# Design review: a minibinder against human lymphocyte antigen 86

The starting design is a 64-residue minibinder that sets a helix and a strand edge against human lymphocyte antigen 86. All structures and binding outcomes here are computed, and none is a laboratory measurement.

Target sequence: GGGGKAWPTHVVCSDSGLEVLYQSCDPLQDFGFSVEKCSKQLKSNINIRFGIILREDIKELFLDLALMSQGSSVLNFSYPICEAALPKFSFCGRRKGEQIYYAGPVNNPEFTIPQGEYQVLLELYTEKRSTVACANATIMCS

Starting design: ALELFLEFFKGKDYEIIEDDDGIFVYIYLDNGDDYFEAELIYDEDADDDDDVYYPKFDIRYRRR

Folding the sequences together gives this model.
Amino acid sequence: GGGGKAWPTHVVCSDSGLEVLYQSCDPLQDFGFSVEKCSKQLKSNINIRFGIILREDIKELFLDLALMSQGSSVLNFSYPICEAALPKFSFCGRRKGEQIYYAGPVNNPEFTIPQGEYQVLLELYTEKRSTVACANATIMCS
Amino acid sequence: ALELFLEFFKGKDYEIIEDDDGIFVYIYLDNGDDYFEAELIYDEDADDDDDVYYPKFDIRYRRR
């Protein structure tokens, strides 16, 4: 990466016509992420793998995702991952110092990525606004 | 921004609702029970001297 200390850039997808890269924006740790299938036409319930070490208990856990194109904000996606009355994952309720490893489906909408270059900021955080994971990603769809 | 947003969901079942509370797009999932609700918003900090405002969609997961 450029100036200063930066985590390595990771490749999620490099199939024909779709490139997805990410880099942790959490200064304290890198993390692992992969998807089972890469496609411009994203089907629902894609399978992912995700691993990280917790620095805080996760009583509640939220996902925020901001998508930008050509310097303009396009959408902001919010999802309460660990909270009452919502689908829960096996890692909900884990404590500071534990490692999360998740391999399985997520509930994603079906969509088709239009041609273009996109920037994504993704953050997982607790109810106290403590960051669990942070990623800067680039999506290039030709 | 609305045109690009809708291109992501081109060909999918969605519904656009305009009312006194705003503009909403409902995107229905294949399982029939769940959907995404996308609200057109302007940045909460729109009065922070930004020279450029970009409207965006705030998307939430919902169950029936």

The binder's fourth strand pairs with a target strand, with F57 and I59 making backbone hydrogen bonds to target V74, N76 and S78. Its first helix lays L4, F5, F8 and F9 over a hydrophobic patch formed by target L67, V74, L75, P109, F111, P114 and Y118. Just beyond the helix, binder K12 forms a salt bridge with target E110.

Every edit is to the binder. Each design is made from, and compared with, the baseline, meaning the best design so far.

## The helix face and the paired strand

The design with F8N and Y54Q is predicted to bind worse. In the baseline, F8 nestles among target L67, F111, P114 and Y118, while loop residue Y54 rests on target S72. The edited binder cannot be placed reliably. Putting a small polar amide into a hydrophobic patch is a plausible cost, though the two edits are not separated.

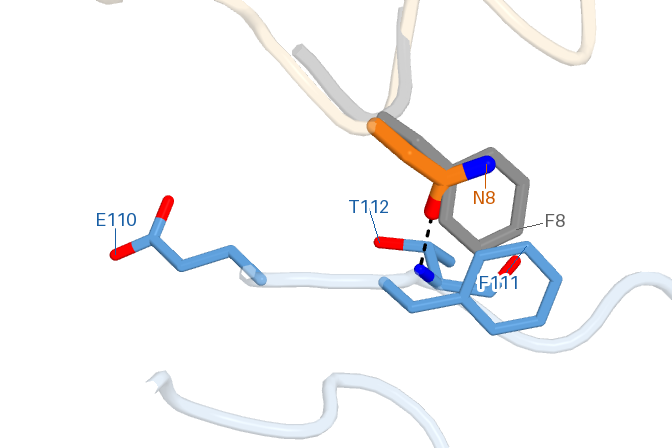
F8N near target E110, F111 and T112, with the old binder laid onto the new pose, the old side chain gray, the new one orange and target residues blue. Here and below, any dashes link polar atoms that lie close in one sampled model; the discussion ignores those that don't recur across predictions.

Y61Q leaves predicted binding about the same and is not kept. The tyrosine, on the fourth strand, lies against target Y79 and hydrogen-bonds to target N107. The glutamine's contacts are uncertain, but the result suggests that this baseline does not depend on the ring.

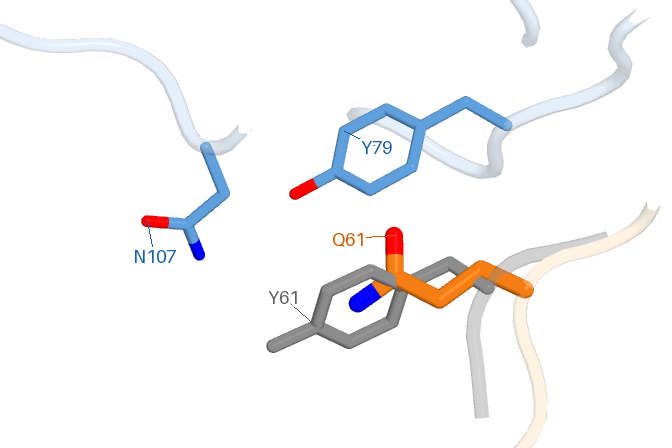
Y61Q beside target Y79 and N107.

With L4Y, Y61F and R63V, the binder is predicted to bind worse. Helix residue L4 normally covers target V74 and Y118, and strand residue R63 only grazes target L86. Tyrosine may crowd the leucine's site, and phenylalanine removes the hydroxyl at position 61, but no dependable pose shows which edit matters.

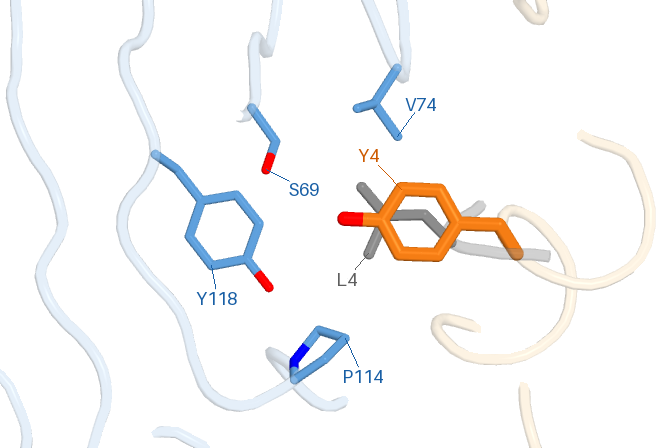
L4Y among target S69, V74, P114 and Y118.

D58F alone is predicted to bind worse. This fourth-strand aspartate hardly reaches target N76, and the new complex is too uncertain to interpret. The contacts do not explain the loss.

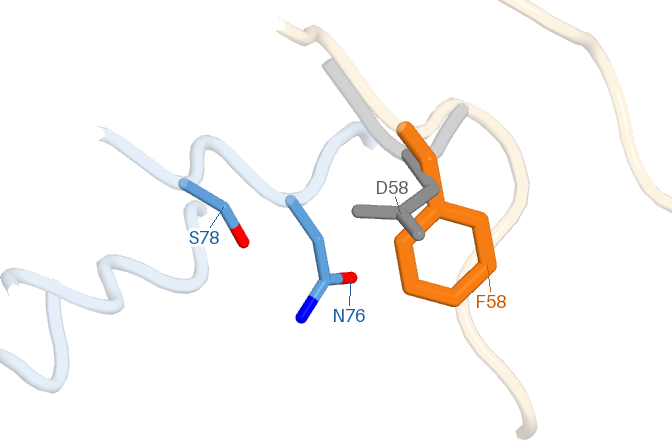
D58F near target N76 and S78.

Combining Y54H with Y61L makes little difference to predicted binding, so the baseline stands. The edits replace the tyrosines that meet target S72 and target Y79 and N107, respectively. No trustworthy pose emerges, but neither tyrosine appears essential in this setting.

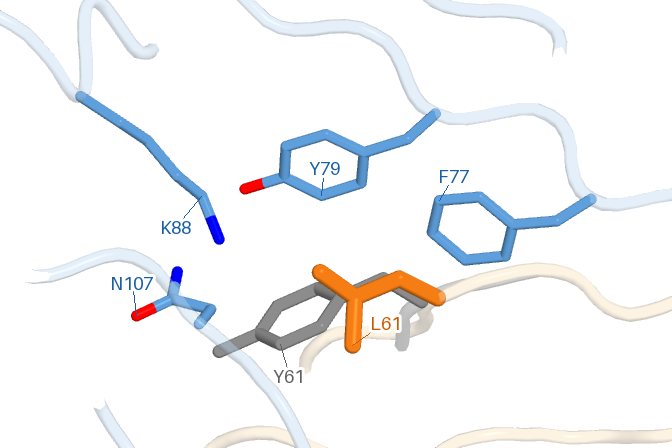
Y61L with target F77, Y79, K88 and N107.

K56S with R60T is predicted to bind about as well as the baseline and is set aside. On the fourth strand, K56 lies along target S73 and N76, while R60 just brushes target S78. The shorter side chains have no reliable placement, although giving up both positive charges seems to carry little net cost.

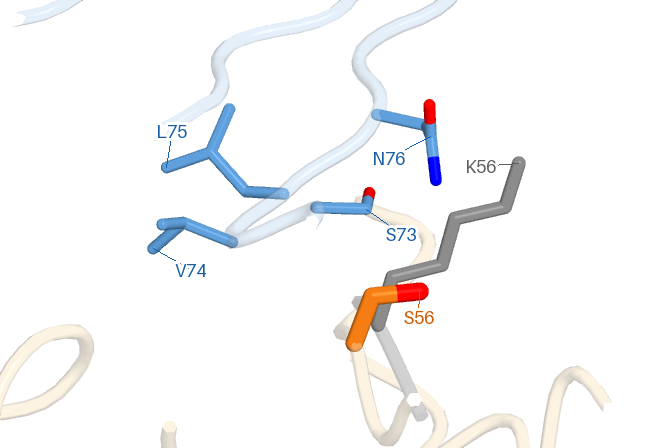
K56S alongside target S73, V74, L75 and N76.

## The helix and the target loop around E110

E7Q is predicted to bind better and becomes the baseline. Both glutamate and glutamine at this helix position rest on target P114. A neutral amide may suit the nonpolar proline ring better than a charge does. Contacts also appear elsewhere and may contribute: binder I27 meets target P109, binder D30 hydrogen-bonds to target S44, and binder Y61 reaches target P80.

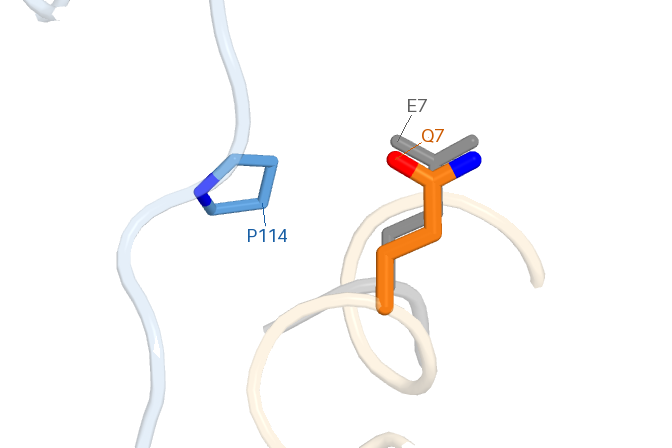
E7Q next to target P114.

F5I leaves predicted binding essentially unchanged and is not adopted. Isoleucine keeps the helix's contact with target L75, suggesting that an aliphatic side chain can do the ring's job. Nearby, binder L4 shifts from target V74 toward L67, L75 and Y118, while binder F8 loses target L67 and binder K12 loses its salt bridge.

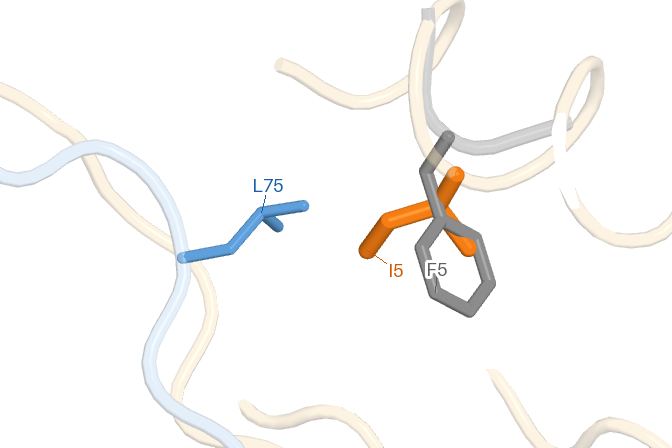
F5I next to target L75.

The K12Q design is predicted to bind much like the baseline, which stays in place. Glutamine remains against target E110 but trades the salt bridge for a hydrogen bond to that residue's backbone. Either the new bond compensates or the charge pair contributes little.

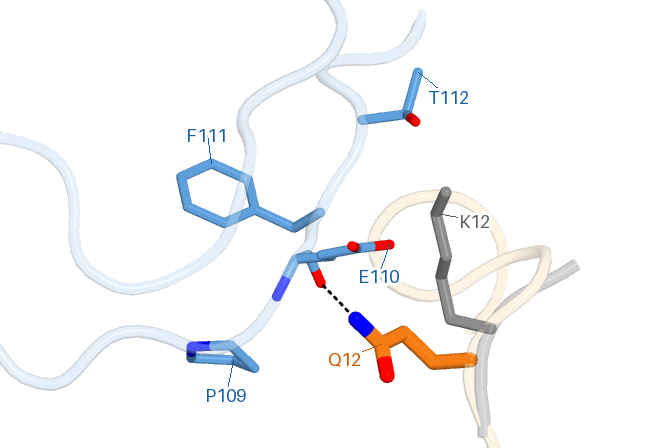
K12Q by target P109, E110, F111 and T112.

## The strand edge and its neighbours

K56Q together with Y61L is predicted to bind worse. In this baseline, K56 spans target S73, V74 and N76, and Y61 lies against target Y79, P80 and K88, with a hydrogen bond to K88. The new arrangement is unresolved. Y61L was tolerated alongside Y54H, so the loss may reflect the tyrosine's changed surroundings, the glutamine at 56, or both.

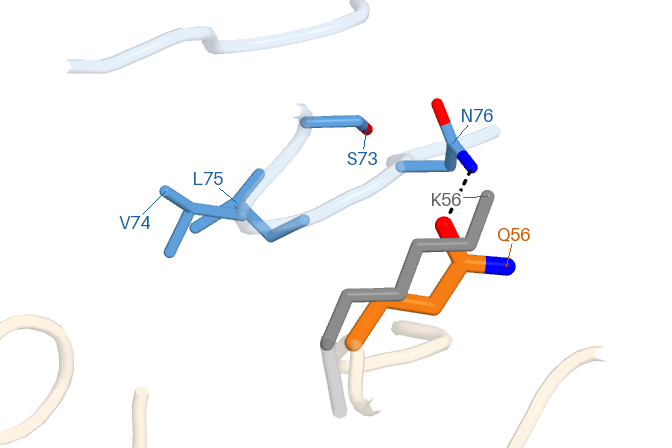
K56Q alongside target S73, V74, L75 and N76.

K56Y has little effect on predicted binding, and the baseline is retained. Tyrosine covers target S73, V74 and N76 just as lysine does. Binder A1 and L4 gain contact with target V74 and Y118, respectively, but binder F5 leaves target L75, and binder F8 loses target F111 and its backbone bond to target T112. These shifts may offset one another.

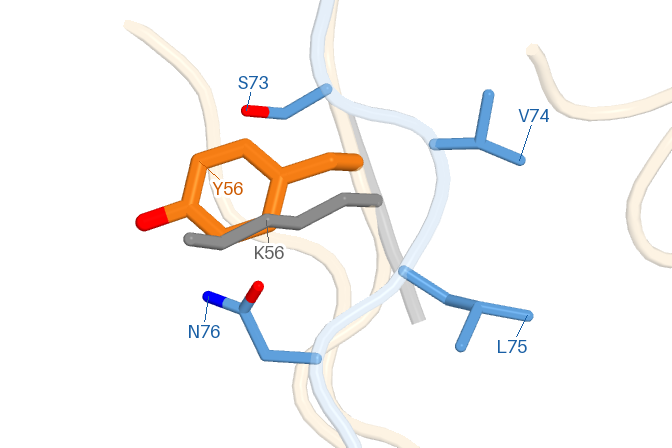
K56Y alongside target S73, V74, L75 and N76.

Y61T is predicted to bind worse. Threonine still touches target Y79 but gives up target P80, K88 and the backbone hydrogen bond to S78. Binder F9, I27 and D30 also lose contacts. Since glutamine was tolerated here in the starting design, the tyrosine's reach may matter mainly once it engages target P80 and K88.

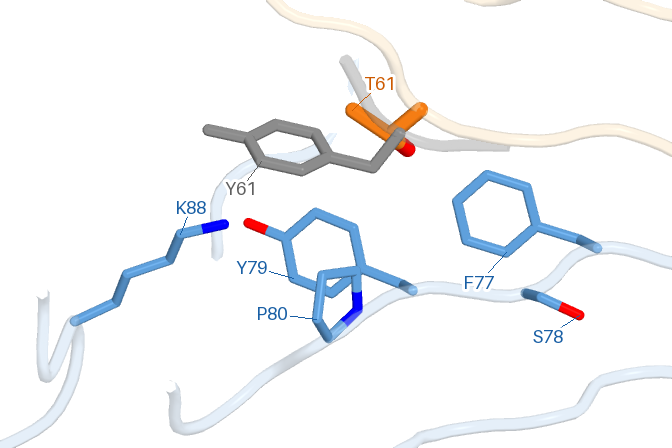
Y61T with target F77, S78, Y79, P80 and K88.

With D58H and I59V, predicted binding holds level, and neither edit is kept. Histidine, like aspartate, only skims target N76. Valine preserves isoleucine's contacts with target L75 and F77 and its backbone bonds to target N76 and S78, which may be why the smaller side chain is tolerated.

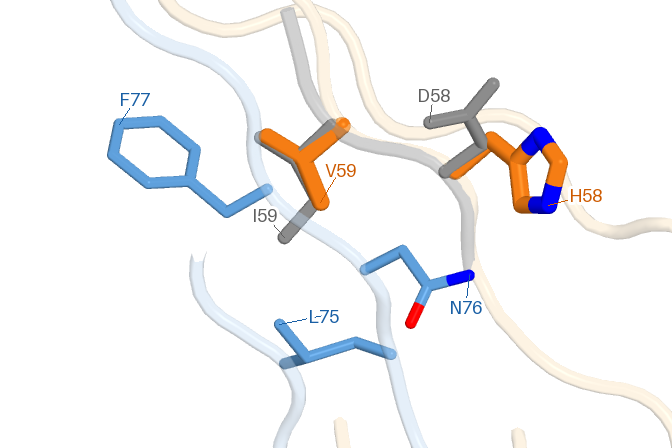
I59V and D58H near target L75, N76 and F77.

F5I combined with I59M is predicted to bind better, and both edits enter the baseline. Position 5 moves from target L75 to V74, while methionine keeps the strand's backbone bonds and its contacts with target L75 and F77. The flexible methionine may fit this surface more closely beside a smaller helix residue. F5I alone made no clear difference, which points to methionine or the combination, but I59M is not tested alone.

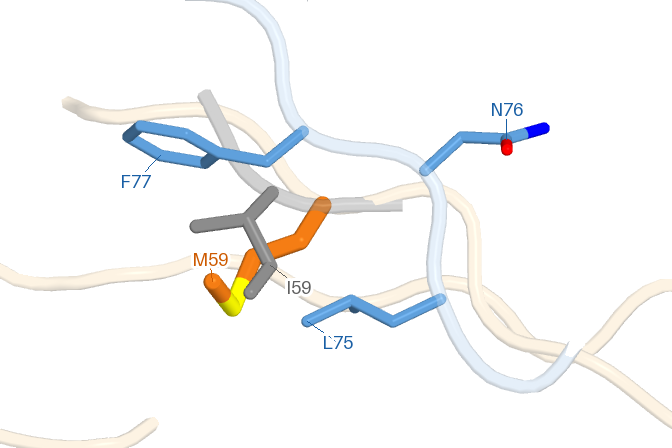
I59M facing target L75, N76 and F77.

The design with A1I and M59W is predicted to bind far worse. In the baseline, the terminal A1 scarcely meets target V74, whereas M59 sits on target L75 and F77 within the strand pairing. No credible pose is found. Tryptophan may be too bulky to let the strands pair, though a cost from A1I cannot be excluded.

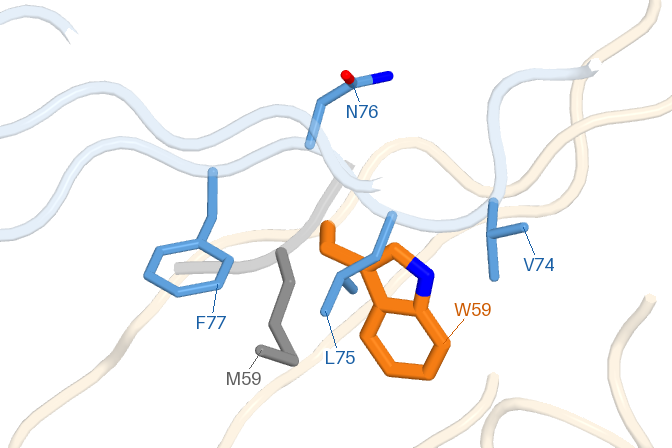
M59W with target V74, L75, N76 and F77.

K56Y, now made on the baseline containing I5 and M59, is predicted to bind better and is carried forward. Here lysine reaches only target S73 and V74, and tyrosine adds N76, perhaps because its broad ring covers more of the strand. In the earlier comparison lysine already touched target N76, which may explain why the same edit brought no gain there.

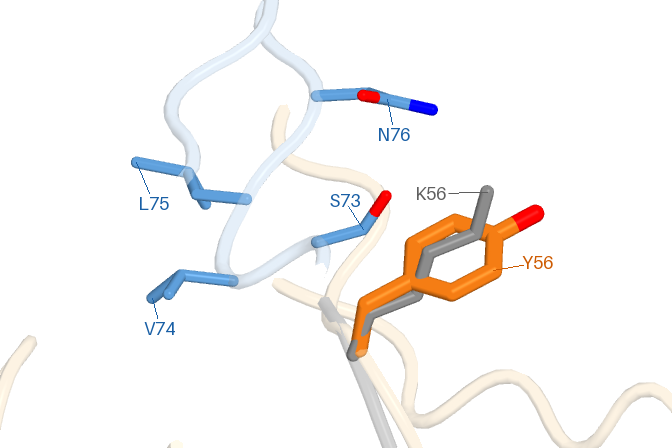
K56Y over target S73, V74, L75 and N76.

## The binder's loops and the hydrophobic patch

G11N, K12A and D34E together are predicted to bind better, and all three join the baseline. In the loop after the helix, G11 has no lasting contact, whereas asparagine lies against target E110 and hydrogen-bonds to target T112. Alanine at 12 gives up the salt bridge to target E110. On the third strand, the longer glutamate makes a hydrogen bond to target N107 that aspartate does not. The new bonds plausibly outweigh the lost charge pair, but no single edit can be credited.

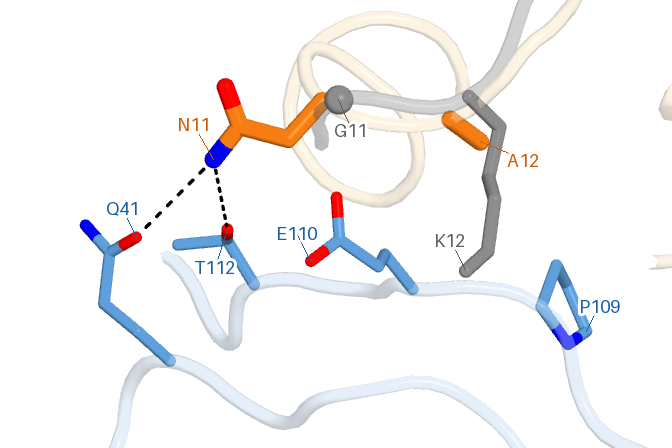
G11N and K12A near target Q41, P109, E110 and T112, with the old binder laid onto the new pose.

L29F with M59V is predicted to bind worse. Phenylalanine extends the loop's contact from target P109 to N107 and N108 as well. Valine keeps the backbone bonds and target F77 but loses target L75, and binder I5 comes away from target V74 and L75. Looser packing there is a possible cause, even though binder F57 now touches target L75. Valine was tolerated in place of isoleucine earlier, so the cost may lie in losing methionine, adding the ring, or both.

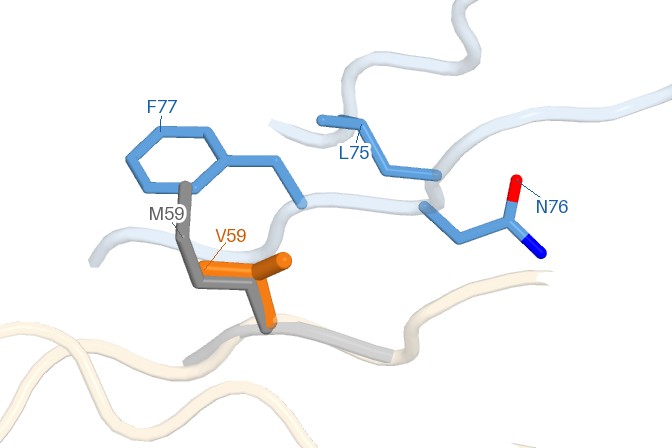
M59V facing target L75, N76 and F77.

With L4R, D30P and Y42P, the binder is predicted to bind far worse. Arginine keeps target V74 but loses leucine's contacts with target P114 and Y118, and it brings a charge to a hydrophobic patch. Its helix neighbours I5 and Q7 lose contacts too. Proline at loop position 30 touches target S44 but lacks aspartate's hydrogen bonds to target S44 and N45. Loop position 42 has no consistent target contact either way, though proline could strain the fold. Any of the three may contribute.

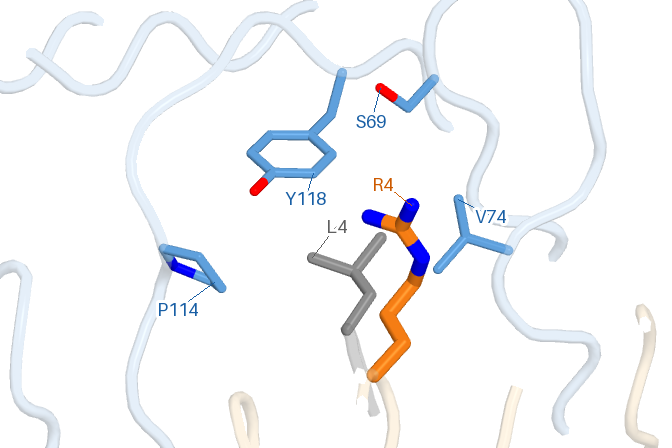
L4R among target S69, V74, P114 and Y118.

## The whole interface

The best design overall carries F5I, E7Q, G11N, K12A, D34E, K56Y and I59M. It is predicted to bind far better than the starting design, and its interface is modelled with moderate confidence.

Final design: ALELILQFFKNADYEIIEDDDGIFVYIYLDNGDEYFEAELIYDEDADDDDDVYYPYFDMRYRRR

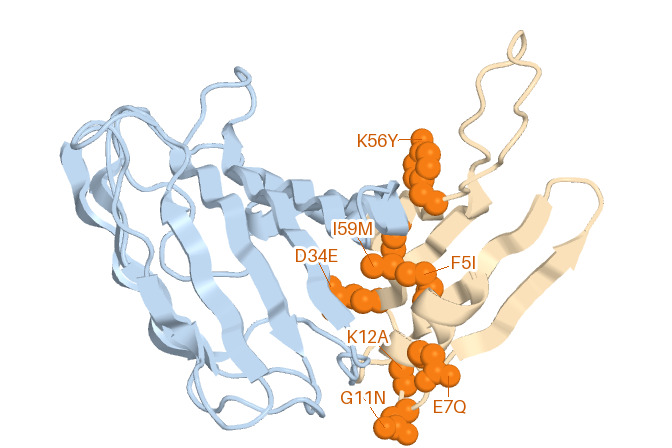
The final complex, with the target pale blue, the binder pale orange and side chains that differ from the start shown as orange spheres.

The predictions favor a binder that combines strand pairing with a hydrophobic helix face. Binder positions 57, 59 and 61 supply backbone hydrogen bonds to target V74, N76 and S78. Along that strand, the favored side chains are a flexible, nonpolar methionine at 59 over target L75 and F77, a tyrosine at 61 reaching target Y79, P80 and K88, and, with I5 and M59 present, a tyrosine at 56. On the helix, nonpolar L4, I5, F8 and F9 cover the target's hydrophobic patch, with neutral glutamine at 7 beside target P114.

Around this core, the models favor hydrogen-bonding side chains: binder N11 to target T112, binder E34 to target N107, and binder D30 to target S44 and N45. The salt bridge from binder position 12 appears dispensable.

Single edits argue against phenylalanine at binder position 58 and threonine at 61. Combined edits suggest, less certainly, avoiding a small polar residue at 8, a charged or larger residue at 4, tryptophan at 59, phenylalanine at 29 paired with valine at 59, and prolines at 30 and 42.